The target is the ribosome assembly RNA-binding protein YhbY from Catenibacterium, or possibly one domain of it: MLNSKQKKFLRSEAHNLKPIFQVGKDGVGEKQINSINDALKAKELIKVKLLDTCPETVNEVALEISMGTKADVVHIIGHTIVFYKSSEKGIYKI

The starting binder is a nanobody, numbered sequentially along its chain: QVQLQESGGGLVQAGGSLRLSCAASGSGVRIDTGGWYRQAPGKQRELVAHSTGTGRIRYADSVKGRFTISRDNAKNTVYLQMNSLKPEDTAVYYCNAIIRLSPDESDYYWGQGTQVTVSS

Predicted structure:
């Protein structure tokens, strides 16, 4: 679980990141959750963007991905979600 | 400052019931999605139940038919009614919620946890 200080730090680190996943008309599925989890292992901090065609709300997608990957949700703004999951690489010092 | 506060935990005999509450504090905030996770000693945190603002509900298989998630939007509160409790349900129960801060921004919060102990 992230505290307020950790979330503030990670939001600052995420500011210039580009989304590396997009969630479209098919919503969030098991295959996409697995790919997101692999990206979290490699990068620890990622952005996911919802396309206008996505049938789920941004908050529903955030919940589904967080449940499937065990990642923390750092921030939700507009249609973009920032996720963090620690790895043995220790890329972010939180 | 937004906080989630759990209440309603405690000691109960097997077969008994408890009702957990999770209230969000803060001016102008609204729970959009809310849910419950639990963690027993030495185990990973696991989903128990969640409810979204659109009415979607999910339960873990281990609690289906025994636990019911509900919400009171006027009180900004999510509930977990736990019936037919088993010793295996013993854990710290954490509320989590996505809280709408403004039309364009939400944030993800966890409560501090409340202990549930089910004696045989």
């Amino acid at each position: 679980m992230l505290n307020s200080k950790q979330k503030k730090f990670l939001r600052s680190e995420a500011h210039n990141l580009k989304p590396i996943f997009q969630v479209g008309k098919d919503g969030v599925g098991e295959k996409q959750i697995n790919s997101i989890n692999d990206a979290l292992k490699a990068k620890e901090l990622i952005k996911v963007k919802l396309l206008d065609t996505c049938p789920e709300t941004v908050n529903e997608v955030a919940l589904e991905i967080s449940m499937g990957t065990k990642a923390d949700v750092v921030h939700i703004i507009g249609h973009t979600i920032v996720f963090y999951k620690s790895s043995e690489k220790g890329i972010y010092k939180i | 400052q937004v906080q989630l506060q759990e209440s309603g935990g405690g000691l109960v005999q097997a077969g008994g019931s408890l009702r957990l509450s999770c209230a969000a504090s803060g001016s102008g905030v609204r729970i959009d999605t809310g849910g419950w996770y639990r963690q027993a000693p030495g185990k990973q945190r696991e989903l128990v139940a969640h409810s979204t603002g659109t009415g979607r509900i999910r339960y873990a298989d281990s609690v289906k038919g025994r636990f019911t998630i509900s919400r009171d939007n006027a009180k900004n509160t999510v509930y977990l009614q736990m019936n037919s409790l088993k010793p295996e349900d013993t854990a710290v129960y954490y509320c989590n919620a996505i809280i709408r801060l403004s039309p364009d921004e939400s944030d993800y919060y966890w409560g501090q946890g409340t202990q549930v102990t089910v004696s045989s």

All the structures and effects described here are computed, from predicted complexes scored at the interface, and none has been measured.

## Mutant 1: R100K and D107T

Both mutations lie in the binder's CDR3, where R100 has no consistent contact with the target and D107 forms a salt bridge with target R11. The mutant is expected to be a weaker binder than the starting design, which remains the current lead. K100 only grazes target N59, T107 hydrogen bonds to the backbone of target V74, and binder E105 takes over the pairing with R11. Losing an acid near R11 may be the cost, though the two mutations cannot be separated.

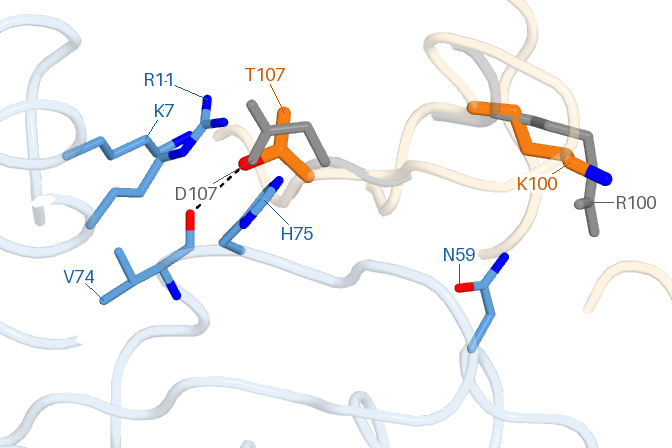
D107T and R100K are shown near target K7, R11, N59, V74 and H75, with old side chains in gray, new ones in orange and target residues in blue. Each close-up shows one of several predicted models, with close polar atoms joined by dashes; the discussion ignores those that don't recur across predictions.

## Mutant 2: H50Y, S106M and D107T

Binder H50, in CDR2, rests against L63 and M67 on a target helix. S106, in CDR3, hydrogen bonds to target N59 and lies against target I76, pairing with its backbone, while D107 binds R11. Together the mutations are predicted to weaken binding greatly, and they are dropped. The model cannot place this binder reliably. Two larger side chains might crowd the interface, but no single mutation can be blamed.

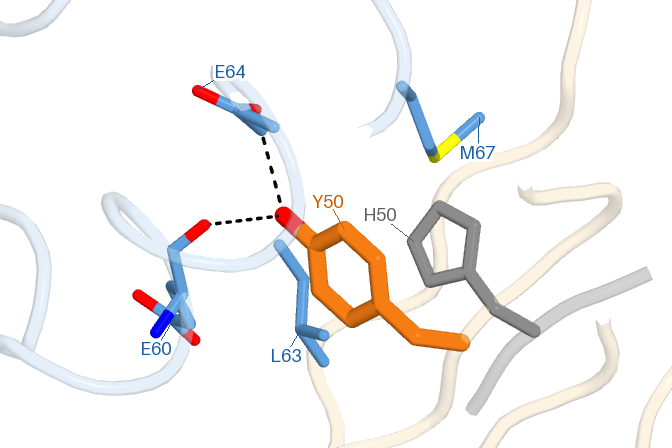
H50Y is shown with target E60, L63, E64 and M67.

## Mutant 3: I98Q

Binder I98, in CDR3, touches both N59 on the target helix and I76 on a target strand. With glutamine here, the design is far inferior by the score, so isoleucine stays. No dependable docking emerges. Presumably a flexible, polar amide is a poor substitute for a hydrocarbon side chain lodged between helix and strand.

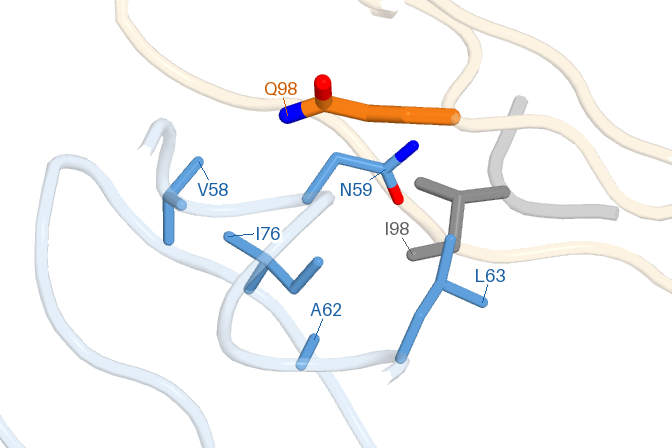
I98Q is shown with target V58, N59, A62, L63 and I76.

## Mutant 4: R58K

In CDR2, binder R58 makes a salt bridge with target E64 and leans on target M67. Lysine leaves predicted binding about the same and is not adopted. K58 finds no lasting partner, while framework Q44 gains a hydrogen bond to target K70. Either that bond compensates or the arginine's contacts contribute little.

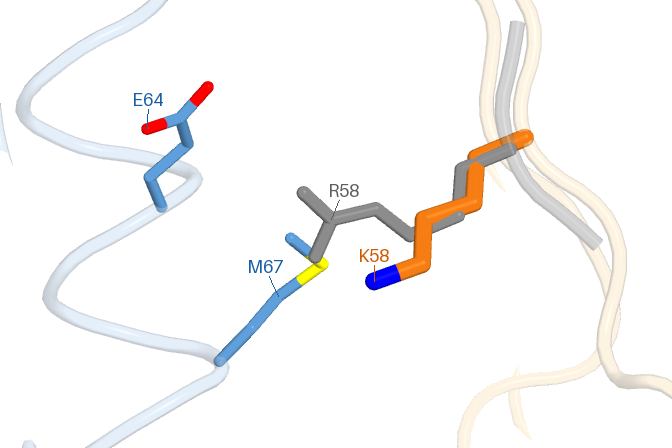
R58K is shown with target E64 and M67.

## Mutant 5: S106L and Y108G

Binder S106 engages target N59 and I76, and Y108, further along CDR3, covers target V73 and has a backbone hydrogen bond to target K7. The pair is predicted to weaken binding, and the current lead stands.

L106 still touches I76 but loses the serine's hydrogen bonds, and G108 keeps only the link to K7. New contacts appear elsewhere, including binder Y37 against target M67, but binder D104 loses its backbone bond to target G78, and binder T54 its bond to target E60. This suggests that CDR3 has loosened from the strand and the binder has shifted.

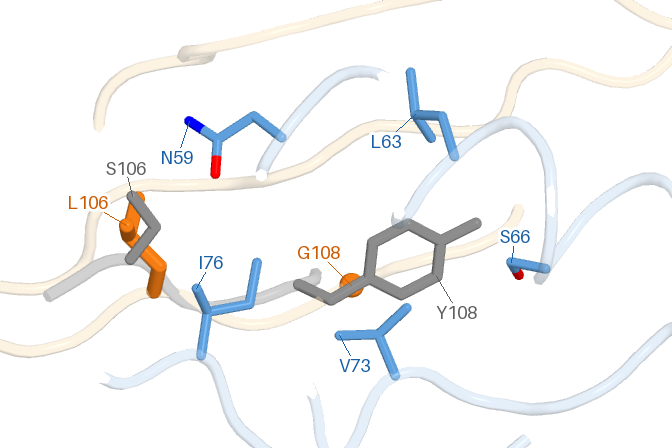
S106L and Y108G are shown with target N59, L63, S66, V73 and I76.

## Mutant 6: D104T

Binder D104 meets target G78, just past the end of the strand, through a hydrogen bond between backbones. The mutant is about level with the current lead by the score and is set aside. T104 makes the same bond, which probably explains why the charge is dispensable.

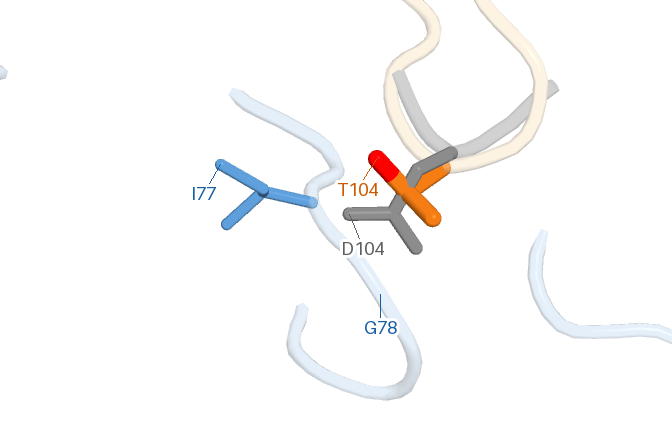
D104T is shown with target I77 and G78.

## Mutant 7: I98L and D104N

Here the binder's I98, which spans target N59 and I76, becomes its isomer, and D104, paired with target G78, becomes an amide. A weaker binder is expected, and neither mutation is kept. The predicted placement is too uncertain to give contacts. Since position 104 tolerates threonine, I suspect leucine's different branching, although this mutant does not isolate it.

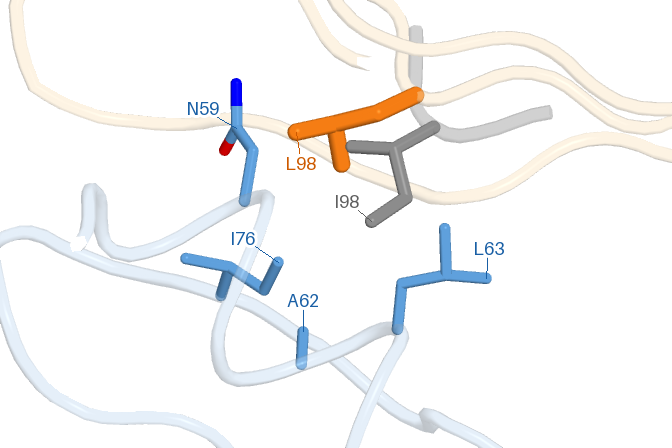
I98L is shown with target N59, A62, L63 and I76.

## Mutant 8: R100T, D104Y and E105D

Of these CDR3 residues, R100 has no regular partner, D104 bonds to the backbone of target G78, and E105 lies against target H75 and hydrogen bonds to it. The combination is inferior by the score and is discarded. Without a trustworthy model of the complex, the cause stays open. Aspartate may be too short to reach H75, or tyrosine too bulky beside G78.

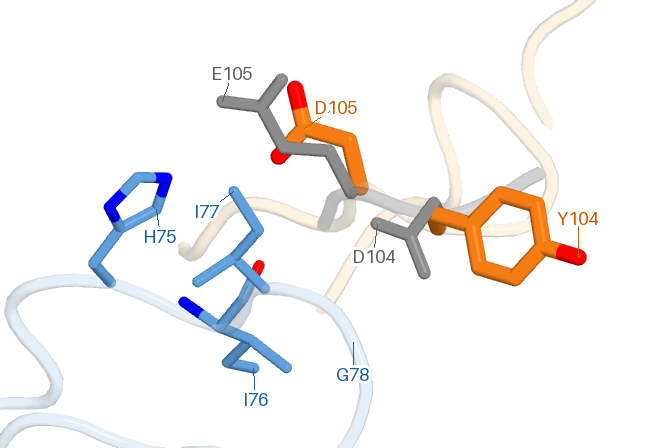
D104Y and E105D are shown with target H75, I76, I77 and G78.

## Mutant 9: I98H

Histidine replaces the binder isoleucine that sits against target N59 and I76. This is expected to be a much weaker binder, leaving the current lead unchanged. The model settles on no clear arrangement. A flat, polar ring probably fits this spot no better than glutamine does.

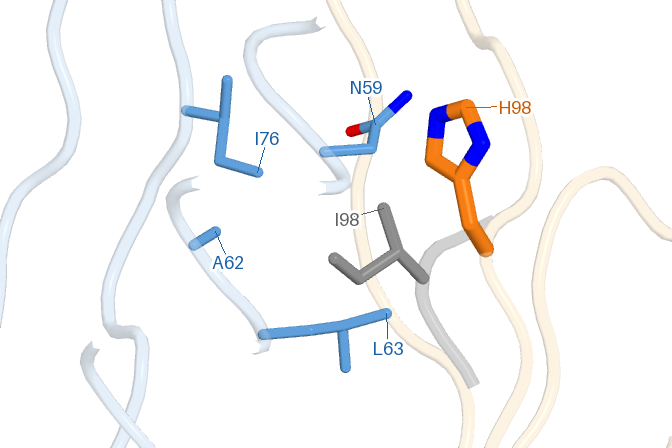
I98H is shown with target N59, A62, L63 and I76.

## Mutant 10: I98T

Threonine shares the beta branching of binder I98 but brings a smaller, more polar group to target N59 and I76. It is predicted to weaken binding and is not retained. The docking is again uncertain. The penalty is milder than with glutamine or histidine, so shape may count for something, but the site seems to need isoleucine's nonpolar bulk as well.

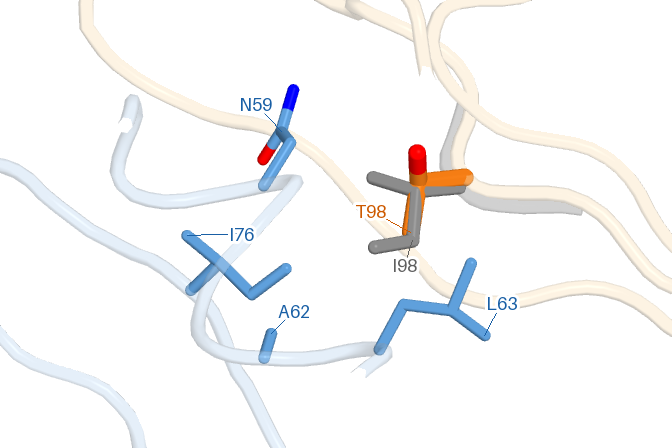
I98T is shown with target N59, A62, L63 and I76.

## Mutant 11: R56E

This mutation reverses the charge of binder R56, a CDR2 residue that forms a salt bridge with target E60. By the score, the mutant is inferior, and the starting design is still the current lead. The bridge is gone and the new glutamate lies close to target E64, so repulsion from this acidic stretch of helix is the likely reason.

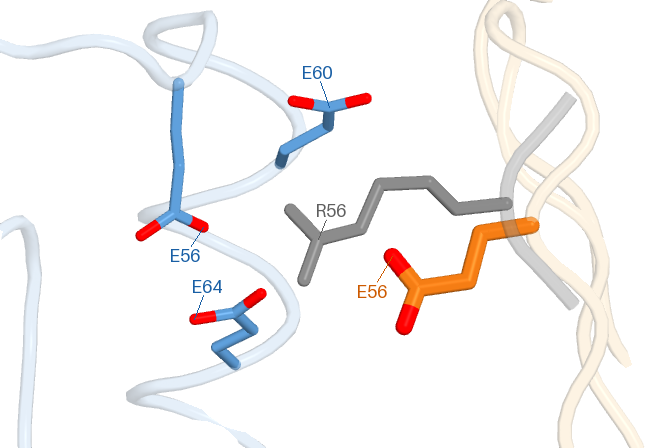
Binder R56E is shown with the target's E56, E60 and E64.

## Mutant 12: T33I

In CDR1, binder T33 only brushes target N59 and L63. Isoleucine is predicted to strengthen binding, and this mutant becomes the current lead. I33 packs against target N59, E60 and L63. It keeps threonine's branching while adding nonpolar bulk, which apparently fills space left open against the helix.

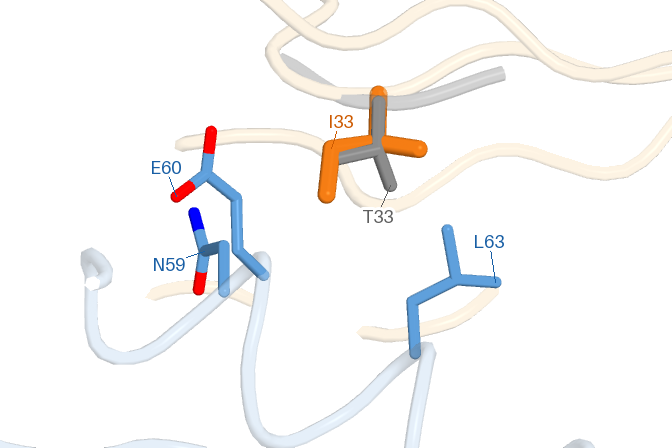
T33I is shown with target N59, E60 and L63.

## Mutant 13: R56K and D104N

In the current lead, binder R56 makes only glancing contact with target E60 and E64, and D104 hydrogen bonds to the backbone of target G78. The double mutant is expected to be a stronger binder, and both mutations are carried forward. K56 forms a salt bridge with E60, while N104 reproduces the aspartate's bonds. The contacts point toward lysine as the source of the gain, but it is not tested alone.

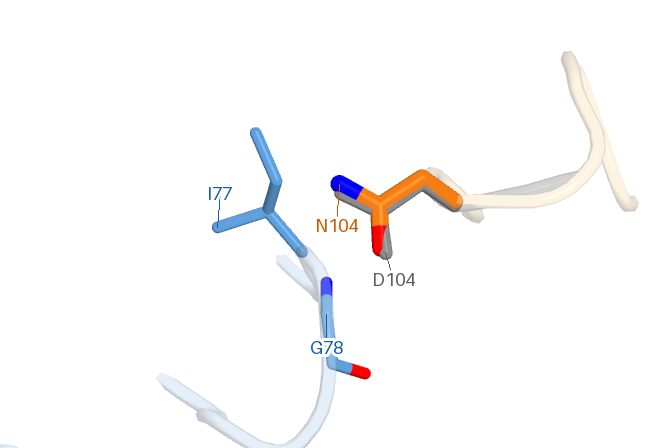
D104N is shown with target I77 and G78.

## Mutant 14: Y108F

This removes the hydroxyl from binder Y108, which lies on target V73 and bonds through its backbone to target K7. Predicted binding is essentially unchanged, so the current lead keeps tyrosine. F108 preserves both contacts and also reaches target L63 and S66. The hydroxyl appears unnecessary, and the added packing brings no evident benefit.

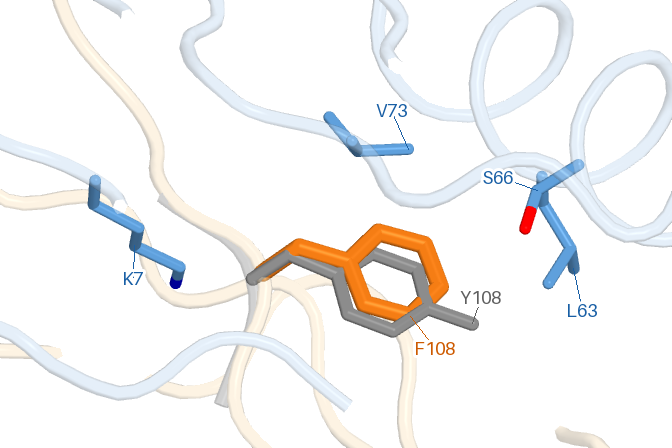
Y108F is shown with target K7, L63, S66 and V73.

## Mutant 15: R58Y, N104D and Y108E

Binder R58 now scarcely reaches target M67, N104 bonds to the backbone of target G78, and Y108 contacts target K7 and V73. The mutant is superior by the score and takes over as the current lead, with position 104 back to aspartate.

Y58 lightly touches target E64, D104 keeps the G78 bonds, and binder T54 gains packing against target E60. E108 retains the tyrosine's contacts and adds a hydrogen bond to the V73 backbone. That bond may outweigh having the like charge of target D72 nearby, though credit belongs to the mutations as a group.

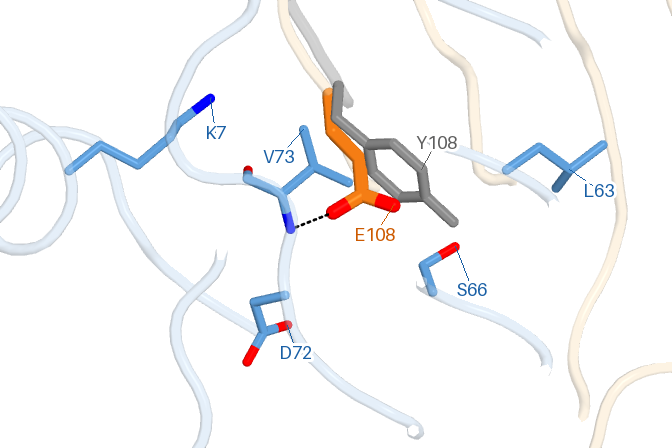
Y108E is shown with target K7, L63, S66, D72 and V73.

## Mutant 16: K56I and S106W

Binder K56 is only marginally in contact with target E60 in the current lead, while S106 hydrogen bonds to target N59 and pairs with I76. These mutations are predicted to weaken binding sharply, and both are left behind.

I56 remains at the fringe of E60. W106 keeps the backbone pairing and presses against target V58, N59 and I76, but loses the hydrogen bond to N59. Although binder D107 gains a bond to target H75, binder D32 loses packing on N59, and I33 and T54 lose theirs on E60. The large indole may be prying CDR1 and CDR2 off the helix, and the loss of lysine's charge could add to the damage.

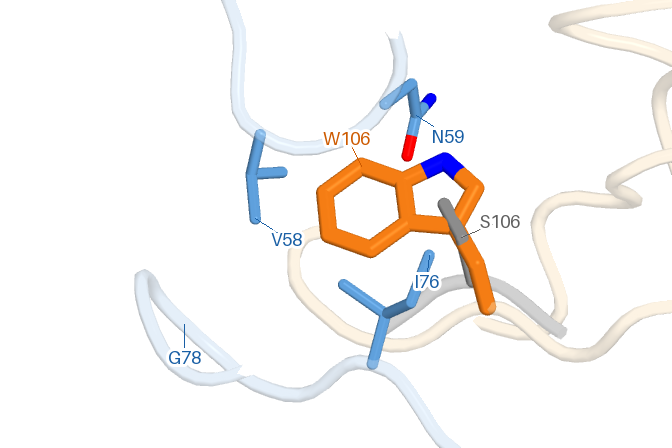
S106W is shown with target V58, N59, I76 and G78.

## Mutant 17: D107E

In the current lead, binder D107 lies against target K7 and forms salt bridges with both K7 and R11. The longer acid is expected to make a stronger binder, and it is kept. E107 maintains those bridges and packs against target H75, while binder E105 gains a salt bridge with R11. The extra methylene probably lets the side chain rest on the strand while still reaching the basic helix.

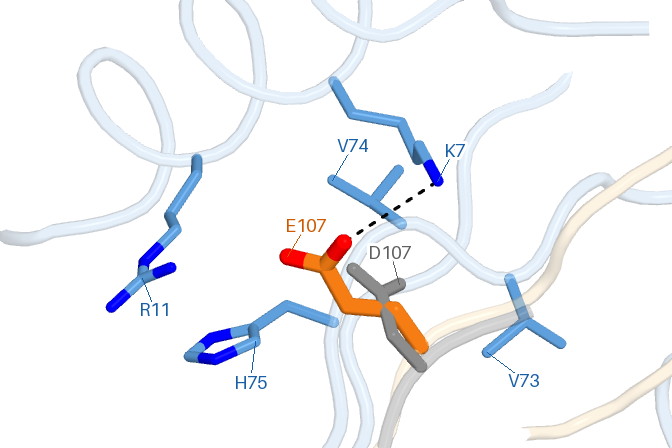
D107E is shown with target K7, R11, V73, V74 and H75.

## What the target wants

The best design overall is mutant 17, which differs from the start by T33I, R56K, R58Y, D107E and Y108E. It has a confidently modelled interface and is expected to be a much stronger binder than the starting design.

Its sequence is: QVQLQESGGGLVQAGGSLRLSCAASGSGVRIDIGGWYRQAPGKQRELVAHSTGTGKIYYADSVKGRFTISRDNAKNTVYLQMNSLKPEDTAVYYCNAIIRLSPDESEEYWGQGTQVTVSS

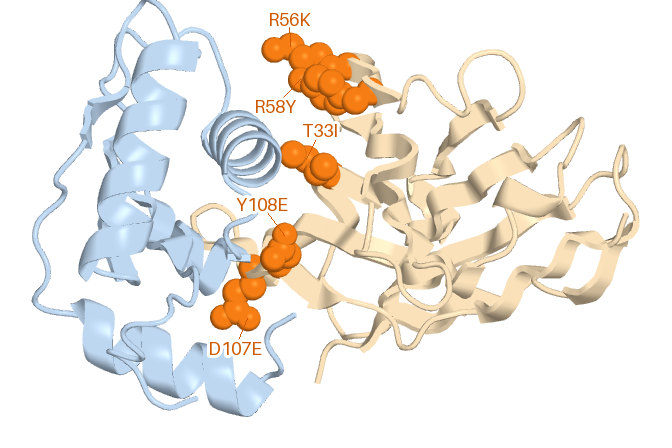
The whole final complex is shown with the target in pale blue, the binder in pale orange and the side chains that differ from the start as orange spheres.

The predictions favor a CDR3 that runs along the target strand from V73 toward G78, held by hydrogen bonds to the target backbone from binder positions 104, 106 and 108. Position 104 accepts aspartate or threonine, and apparently asparagine. Position 106 seems best as a small serine that can bond to target N59, while 108 accommodates an aromatic ring or glutamate. Glutamates at 105 and 107 suit target H75 and R11, with 107 also reaching K7.

Against the target helix from N59 to M67, the predictions favor isoleucine at binder positions 33 and 98, and a positive residue at 56 facing target E60. Binder D32 and T54 supply hydrogen bonds to N59 and E60, H50 rests on L63, and in the final model Y58 covers L63 and M67. Framework R45, Y94 and W110 pack around target M1, though none of them is varied.

The clearest things to avoid are replacing binder I98, especially with a polar residue, and putting an acid at binder position 56. Enlarging S106 or removing the charge at 107 also accompanies weaker predicted binding, although those changes are seen only in combination with others.